A tyrosine on a strand near the start of the target chain offers a binder both a ring to lean against and a hydroxyl for hydrogen bonding. It belongs to a Hyphomicrobiales phage tail protein, whose strands face a 91-residue, four-helix minibinder.

Target sequence: MDRLIYGANWYCDETKQWQRVDETTLPVLEREMVQYVMGGGYFGLDLPAEIRPLSCEQTVNGEYEDLRVHFGRDPGDWTTLRYFQKLINVFPASSNGDVNPTTPTPARALGRVVFLKGLLTSYTPGAVKGLKASAATRLRWQSIVLYHDIVDGRTIHKFDAQNNILIIDGQNYTAEHNRLLAI

Starting binder: GGDEDATEEFKERARFLAAEFLSPEVRQQAIENLRRLIRKYQRMLRETPKSKRVRRAEIRRIIRALKDELRKVESGESNREFAEKLLNHFQ

Co-folded model of the target and the binder:
């Protein structure tokens, strides 16, 4: 399934970032792995544990004090980040050149929203040469306590540390996760 | 955990985002991007040999989908539909 992006926007709290953002790197999703070795075995088996702490980065095209003021906040005074994409789904046709296959689902537009809550832990100003900034400003957000990825109105992932919620593909795994940790 | 509080916060923010995408500046940028994509795929169709019927049908389907979305962006329907799907998610 092919998706074309034809719109995007980014918010830092209530401040629209549309014209400021050069690049956004959404969080890497990764689980901690714990090696399990049966007594004296020749190999270990990696088993997943907790989801590793999330982070994300942005590159902006200038110096903005209304972004910079987010640096230095303590836990509890989170910044909410919102990333929005407009997508259009197109389905590849069959590779069989002799048949015009029937695609039952027509191509259509979708919206994606990613909500994040975290702290600005690094604000790296771009280099200044004479009277011009010559490099983009880099922002790094860590201590992410909420990651909520929604596509077409359906939760793909929700990791909410404040409320101890884990949702994957619309299913709530919070009770199973808590039970396993009690072991 | 209380999903109810996250739901109300999410609804408010979804309405805010939808309203921002209705602004004249953002609408115009989406229109320009869609028109560029349509021209790209129209050129691709012209350059694809007529013997590649499956590939040409795929390209026509893409062009039609882009034109349909362009109409919805121009009317404001696209952002309303997105916001409605987001809000319905939490009903």
């Amino acid at each position: 399934m092919d998706r074309l992006i034809y719109g995007a926007n980014w918010y830092c709290d209530e401040t629209k970032q549309w014209q400021r953002v050069d690049e956004t790197t959404l969080p890497v999703l990764e689980r901690e792995m714990v090696q399990y070795v049966m007594g004296g075995g020749y190999f270990g088996l990696d088993l997943p544990a907790e989801i590793r702490p999330l982070s994300c980065e942005q590159t902006v095209n200038g110096e903005y004090e209304d972004l910079r003021v987010h640096f230095g906040r303590d836990p509890g005074d989170w910044t909410t980040l919102r990333y929005f994409q407009k997508l259009i789904n197109v389905f590849p046709a069959s590779s069989n050149g002799d048949v015009n296959p029937t695609t039952p689902t027509p191509a259509r537009a979708l919206g994606r929203v990613v909500f994040l809550k975290g702290l600005l832990t690094s604000y790296t100003p771009g280099a200044v040469k004479g009277l011009k900034a010559s490099a983009a400003t880099r922002l790094r957000w860590q201590s992410i306590v909420l990651y909520h990825d929604i596509v077409d109105g359906r939760t793909i992932h929700k990791f909410d540390a404040q409320n101890n919620i884990l949702i994957i593909d619309g299913q709530n795994y919070t009770a199973e996760h808590n039970r396993l940790l009690a072991i | 955990g209380g999903d109810e509080d996250a739901t109300e916060e999410f609804k408010e923010r979804a309405r805010f985002l939808a309203a921002e995408f209705l602004s004249p500046e953002v609408r115009q940028q989406a229109i320009e991007n869609l028109r560029r994509l349509i021209r790209k795929y129209q050129r691709m169709l012209r350059e694809t040999p007529k013997s590649k019927r499956v590939r040409r049908a795929e390209i026509r389907r893409i062009i039609r989908a882009l034109k349909d979305e362009l109409r919805k962006v121009e009317s404001g329907e696209s952002n309303r539909e997105f916001a409605e799907k987001l809000l319905n998610h939490f009903q």

All structures and outcomes here are computed predictions, untested by experiment. Each variant is made from the incumbent, the best design so far, and compared with it. Residues are the binder's unless marked as the target's.

## Variant 1: E20V and K85T

The E20V/K85T mutant should bind less avidly than the incumbent. In the starting design, E20 on helix 1 lies against target Y11 and forms a salt bridge with target K16, while K85 on helix 4 pairs with target D152. Removing these charges plausibly costs binding, but the variant cannot be placed reliably, so its contacts are unknown.

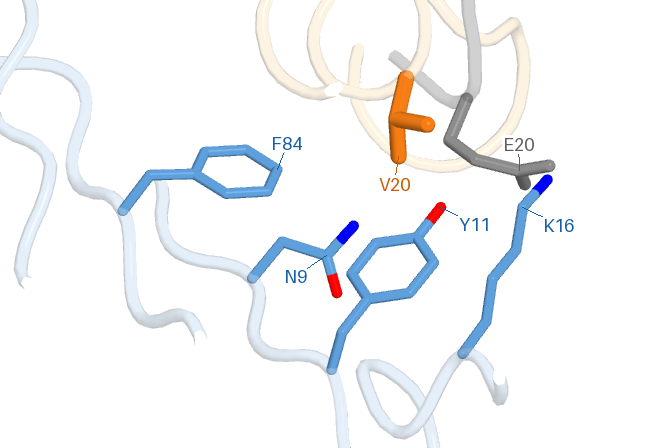
E20V near target Y11 and K16, with the old side chain gray, the new one orange and target residues blue. Only one of the repeated predictions is pictured each time, with dashes for its possible hydrogen bonds; a bond that most other predictions lack is treated as absent in the text.

## Variant 2: D5Y and A30S

Next to the incumbent, the D5Y/A30S variant is predicted to bind far better. On helix 2, A30 only grazes target Y6, the tyrosine introduced above. S30 rests against it and hydrogen-bonds to target K86, while S78 loses its bond to that lysine. Loop position 5 has no stable contact before or after, so the serine is the likelier contributor, though it is not tested alone. Both changes carry forward.

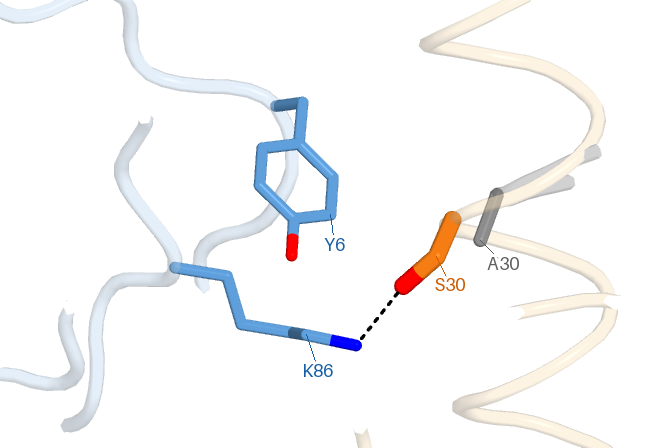
A30S beside target Y6 and K86.

## Variant 3: S30K and L37F

S30K/L37F versus the incumbent: far weaker predicted binding. Both original helix 2 residues lie against target Y6. Lysine would replace the hydrogen-bond partner of target K86 with a like charge, and phenylalanine could crowd the tyrosine. These remain inferences, since no dependable bound structure emerges.

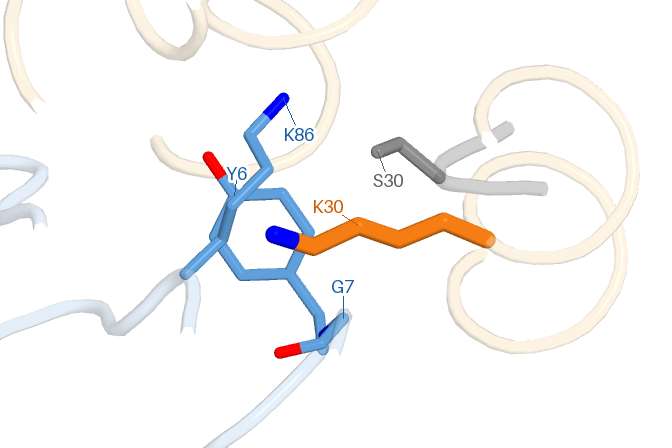
S30K, laid onto the earlier design's pose, near target Y6, G7 and K86.

## Variant 4: F10E and N79Q

Our model estimates that F10E with N79Q boosts binding. F10, on helix 1, has no lasting contact in the incumbent, whereas E10 forms a salt bridge with target K158, despite sitting near target D160. On helix 4, Q79 gives up the hydrogen bond from N79 to target K86. The new charge pair may outweigh that loss, and both changes are kept.

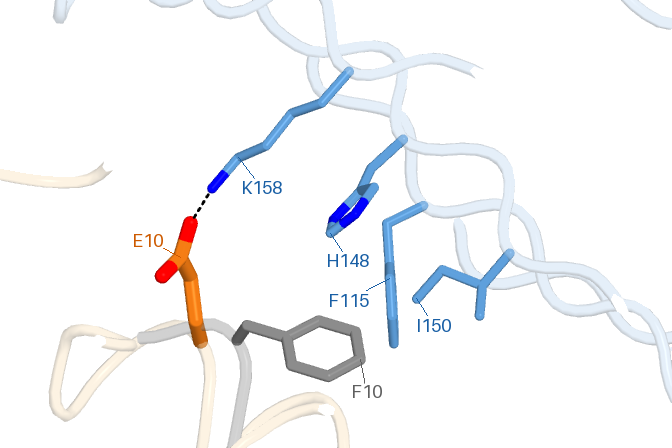
F10E among target F115, H148, I150 and K158.

## Variant 5: E25D and F82Y

The E25D/F82Y mutant should bind less avidly than the incumbent. On helix 2, D25 preserves the contacts with target K16 and W18. On helix 4, F82 nestles against target K86, A109, L110 and G111, but Y82 retains only the glycine. The added hydroxyl may fit poorly here, although E25D could share the blame.

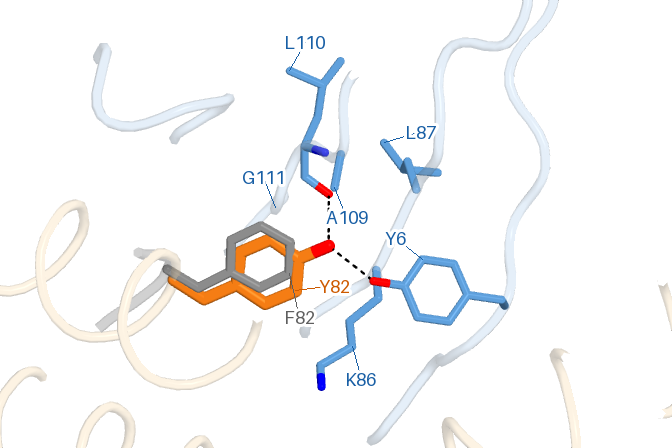
F82Y near target K86, A109, L110 and G111.

## Variant 6: F82V

Next to the incumbent, the F82V variant is expected to bind worse. Valine also keeps only target G111, and E69 loses touch with target A109. Since a smaller side chain and a more polar ring shed the same contacts, this site appears to suit phenylalanine's particular shape and nonpolar surface.

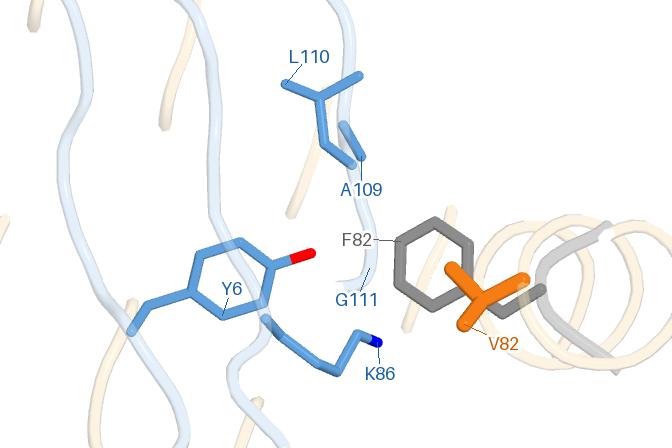
F82V beside target K86, A109 and G111.

## Variant 7: L17A and K85L

L17A/K85L versus the incumbent: much weaker in the prediction. L17 reaches from helix 1 to target Y11, R82, F84, V113 and F115, of which alanine meets only F84. L85 still touches target D152 but cannot form the salt bridge. Both the hollowed hydrophobic patch and the missing charge pair could contribute.

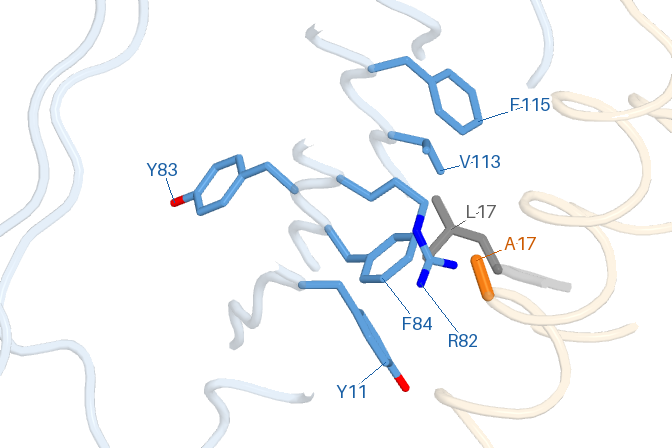
L17A among target Y11, R82, F84, V113 and F115.

## Variant 8: L34Y

Our model estimates that L34Y greatly diminishes binding. L34, on helix 2, sits against target Y6. A larger, more polar ring may not fit there or may disturb the binder's own helices, but the modelled complex is too uncertain to tell.

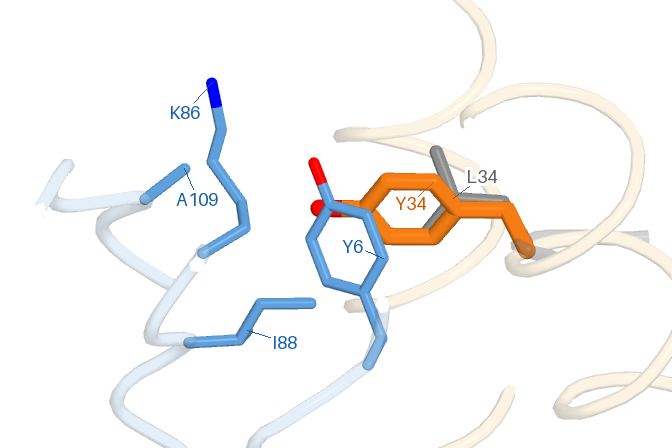
L34Y near target Y6, K86 and I88.

## Variant 9: E10A and F16Q

The E10A/F16Q mutant should bind far less avidly than the incumbent. Both positions lie on helix 1. Alanine removes the salt bridge from E10 to target K158, and glutamine trades the ring's contacts with target Y11, E14 and R82 for a hydrogen bond to that arginine. R13 and L17 also part from target F115. The new bond apparently cannot repay these combined losses.

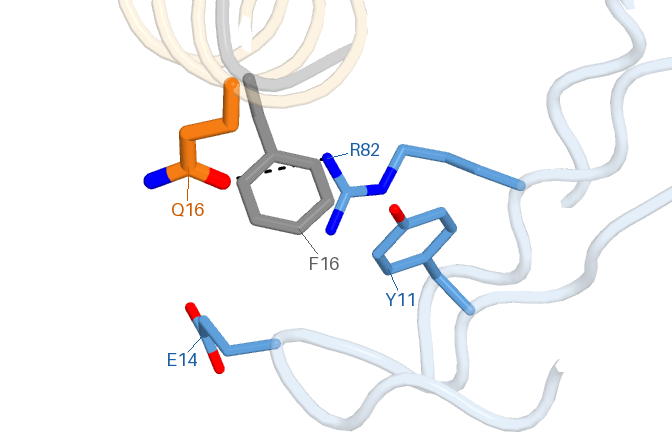
F16Q beside target Y11, E14 and R82.

## Variant 10: E9S

Next to the incumbent, the E9S variant is predicted to bind about equally well. Serine drops the salt bridge from helix 1 to target K117 and finds no stable partner. Charge pairs can be worth little when water competes for both partners, which may apply here. The incumbent stays, with E9.

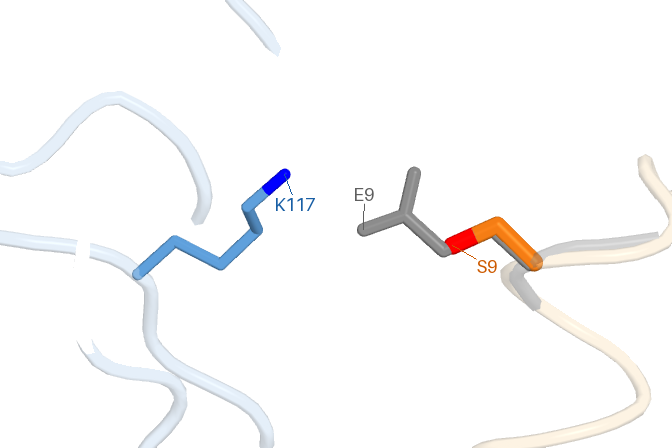
E9S opposite target K117.

## Variant 11: R13M

R13M versus the incumbent: stronger predicted binding. On helix 1, methionine keeps the contacts with target T80 and F115 and adds target R82. A neutral, flexible chain probably settles beside that arginine more easily than another positive charge does. Loop residues D3 and Y5 also engage target K158. R13M carries forward.

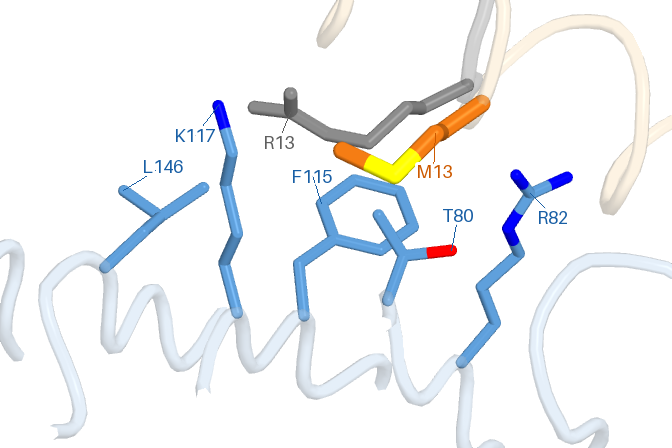
R13M near target T80, R82 and F115.

## Variant 12: E20Q and E69F

Our model estimates that E20Q with E69F sharply diminishes binding. Q20 keeps both the packing and the hydrogen bond with target Y11. On helix 3, F69 still meets target Y6, I88 and A109, but lacks the glutamate's hydrogen bond to the tyrosine. That loss is the likelier cause, although the changes are not separated.

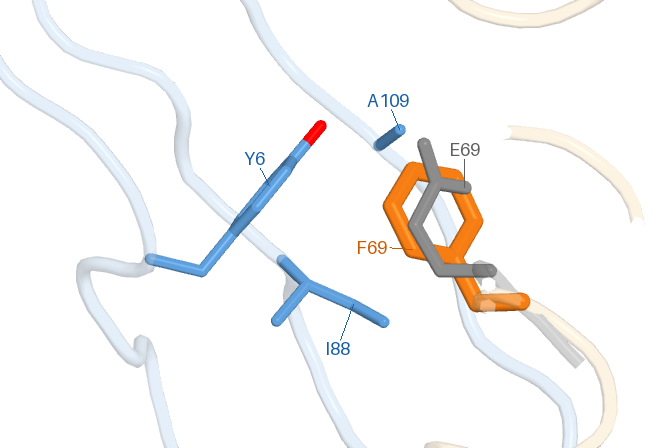
E69F beside target Y6, I88 and A109.

## Variant 13: A14V and R61I

The A14V/R61I mutant should bind less avidly than the incumbent. On helix 1, V14 makes fuller contact with target F115 than alanine does. On helix 3, R61 hydrogen-bonds to the backbone of target V90 and T105 and lies against target F91, whereas I61 merely brushes target V90 and F91. Arginine's reach and hydrogen-bond donors seem to matter more than the added packing.

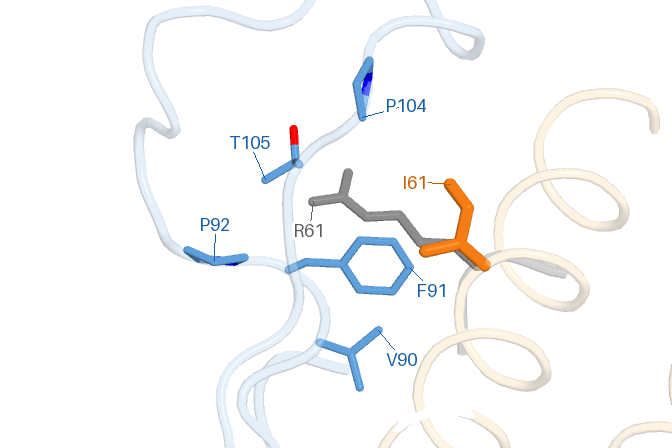
R61I near target V90, F91 and T105.

## Variant 14: L66K

Next to the incumbent, the L66K variant is computed to bind far worse. L66, on helix 3, rests against target L4, while lysine only skims target L4 and I88. Y41 loses its contact with that leucine too. The likely cost is a charge placed in hydrophobic surroundings.

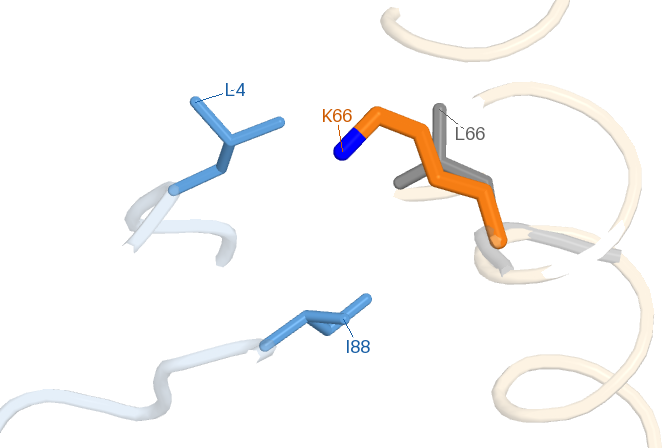
L66K beside target L4 and I88.

## Variant 15: E20V and V26K

E20V/V26K versus the incumbent: far weaker modelled binding. V20 touches target Y11 and F84 but loses the hydrogen bond to the tyrosine. On helix 2, V26 contacts target W18 and F84, while K26 keeps only the latter. The bond from S30 to target K86 also disappears, suggesting a wider disturbance that cannot be assigned to either change alone.

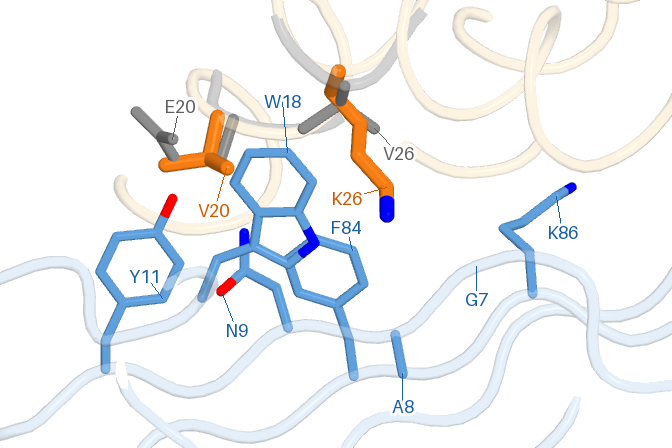
V26K and E20V among target Y11, W18 and F84.

## The resulting design

The best design overall is variant 11, carrying D5Y, F10E, R13M, A30S and N79Q. It is predicted to bind far better than the start, and its interface is modelled with confidence.

Final binder: GGDEYATEEEKEMARFLAAEFLSPEVRQQSIENLRRLIRKYQRMLRETPKSKRVRRAEIRRIIRALKDELRKVESGESQREFAEKLLNHFQ

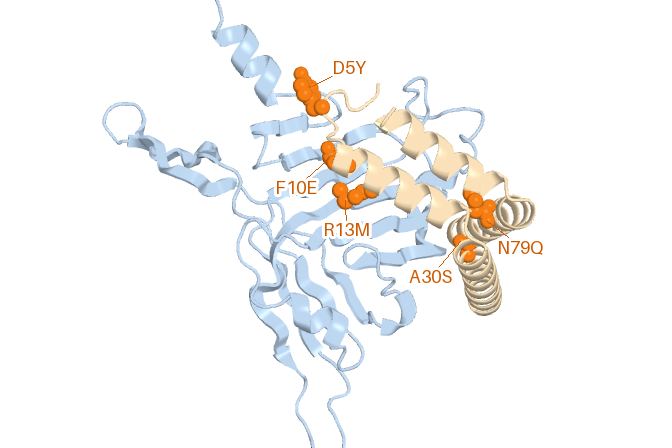
The whole final complex, with the target pale blue, the binder pale orange and side chains that differ from the start as orange spheres.

## What this target wants

The predictions favor well-fitted nonpolar side chains across the target's strands: M13 beside target R82, L34 against target Y6, L66 against target L4 and F82 by target A109. Single changes support each of these. Paired changes suggest, less firmly, keeping F16, L17 and V26 over the patch around target Y11, W18 and F84.

They also favor polar residues with specific partners, again judging from paired changes: a small hydrogen-bonding S30 for target K86, E69 for target Y6, acidic E10 for target K158 and long R61 for the target's loop backbone. E20 and K85 are prudent to retain, while the salt bridge from E9 appears dispensable.

The changes to avoid are extra bulk around target Y6, lysine at hydrophobic contacts, a positive charge beside target R82, and shrinking side chains that already fit.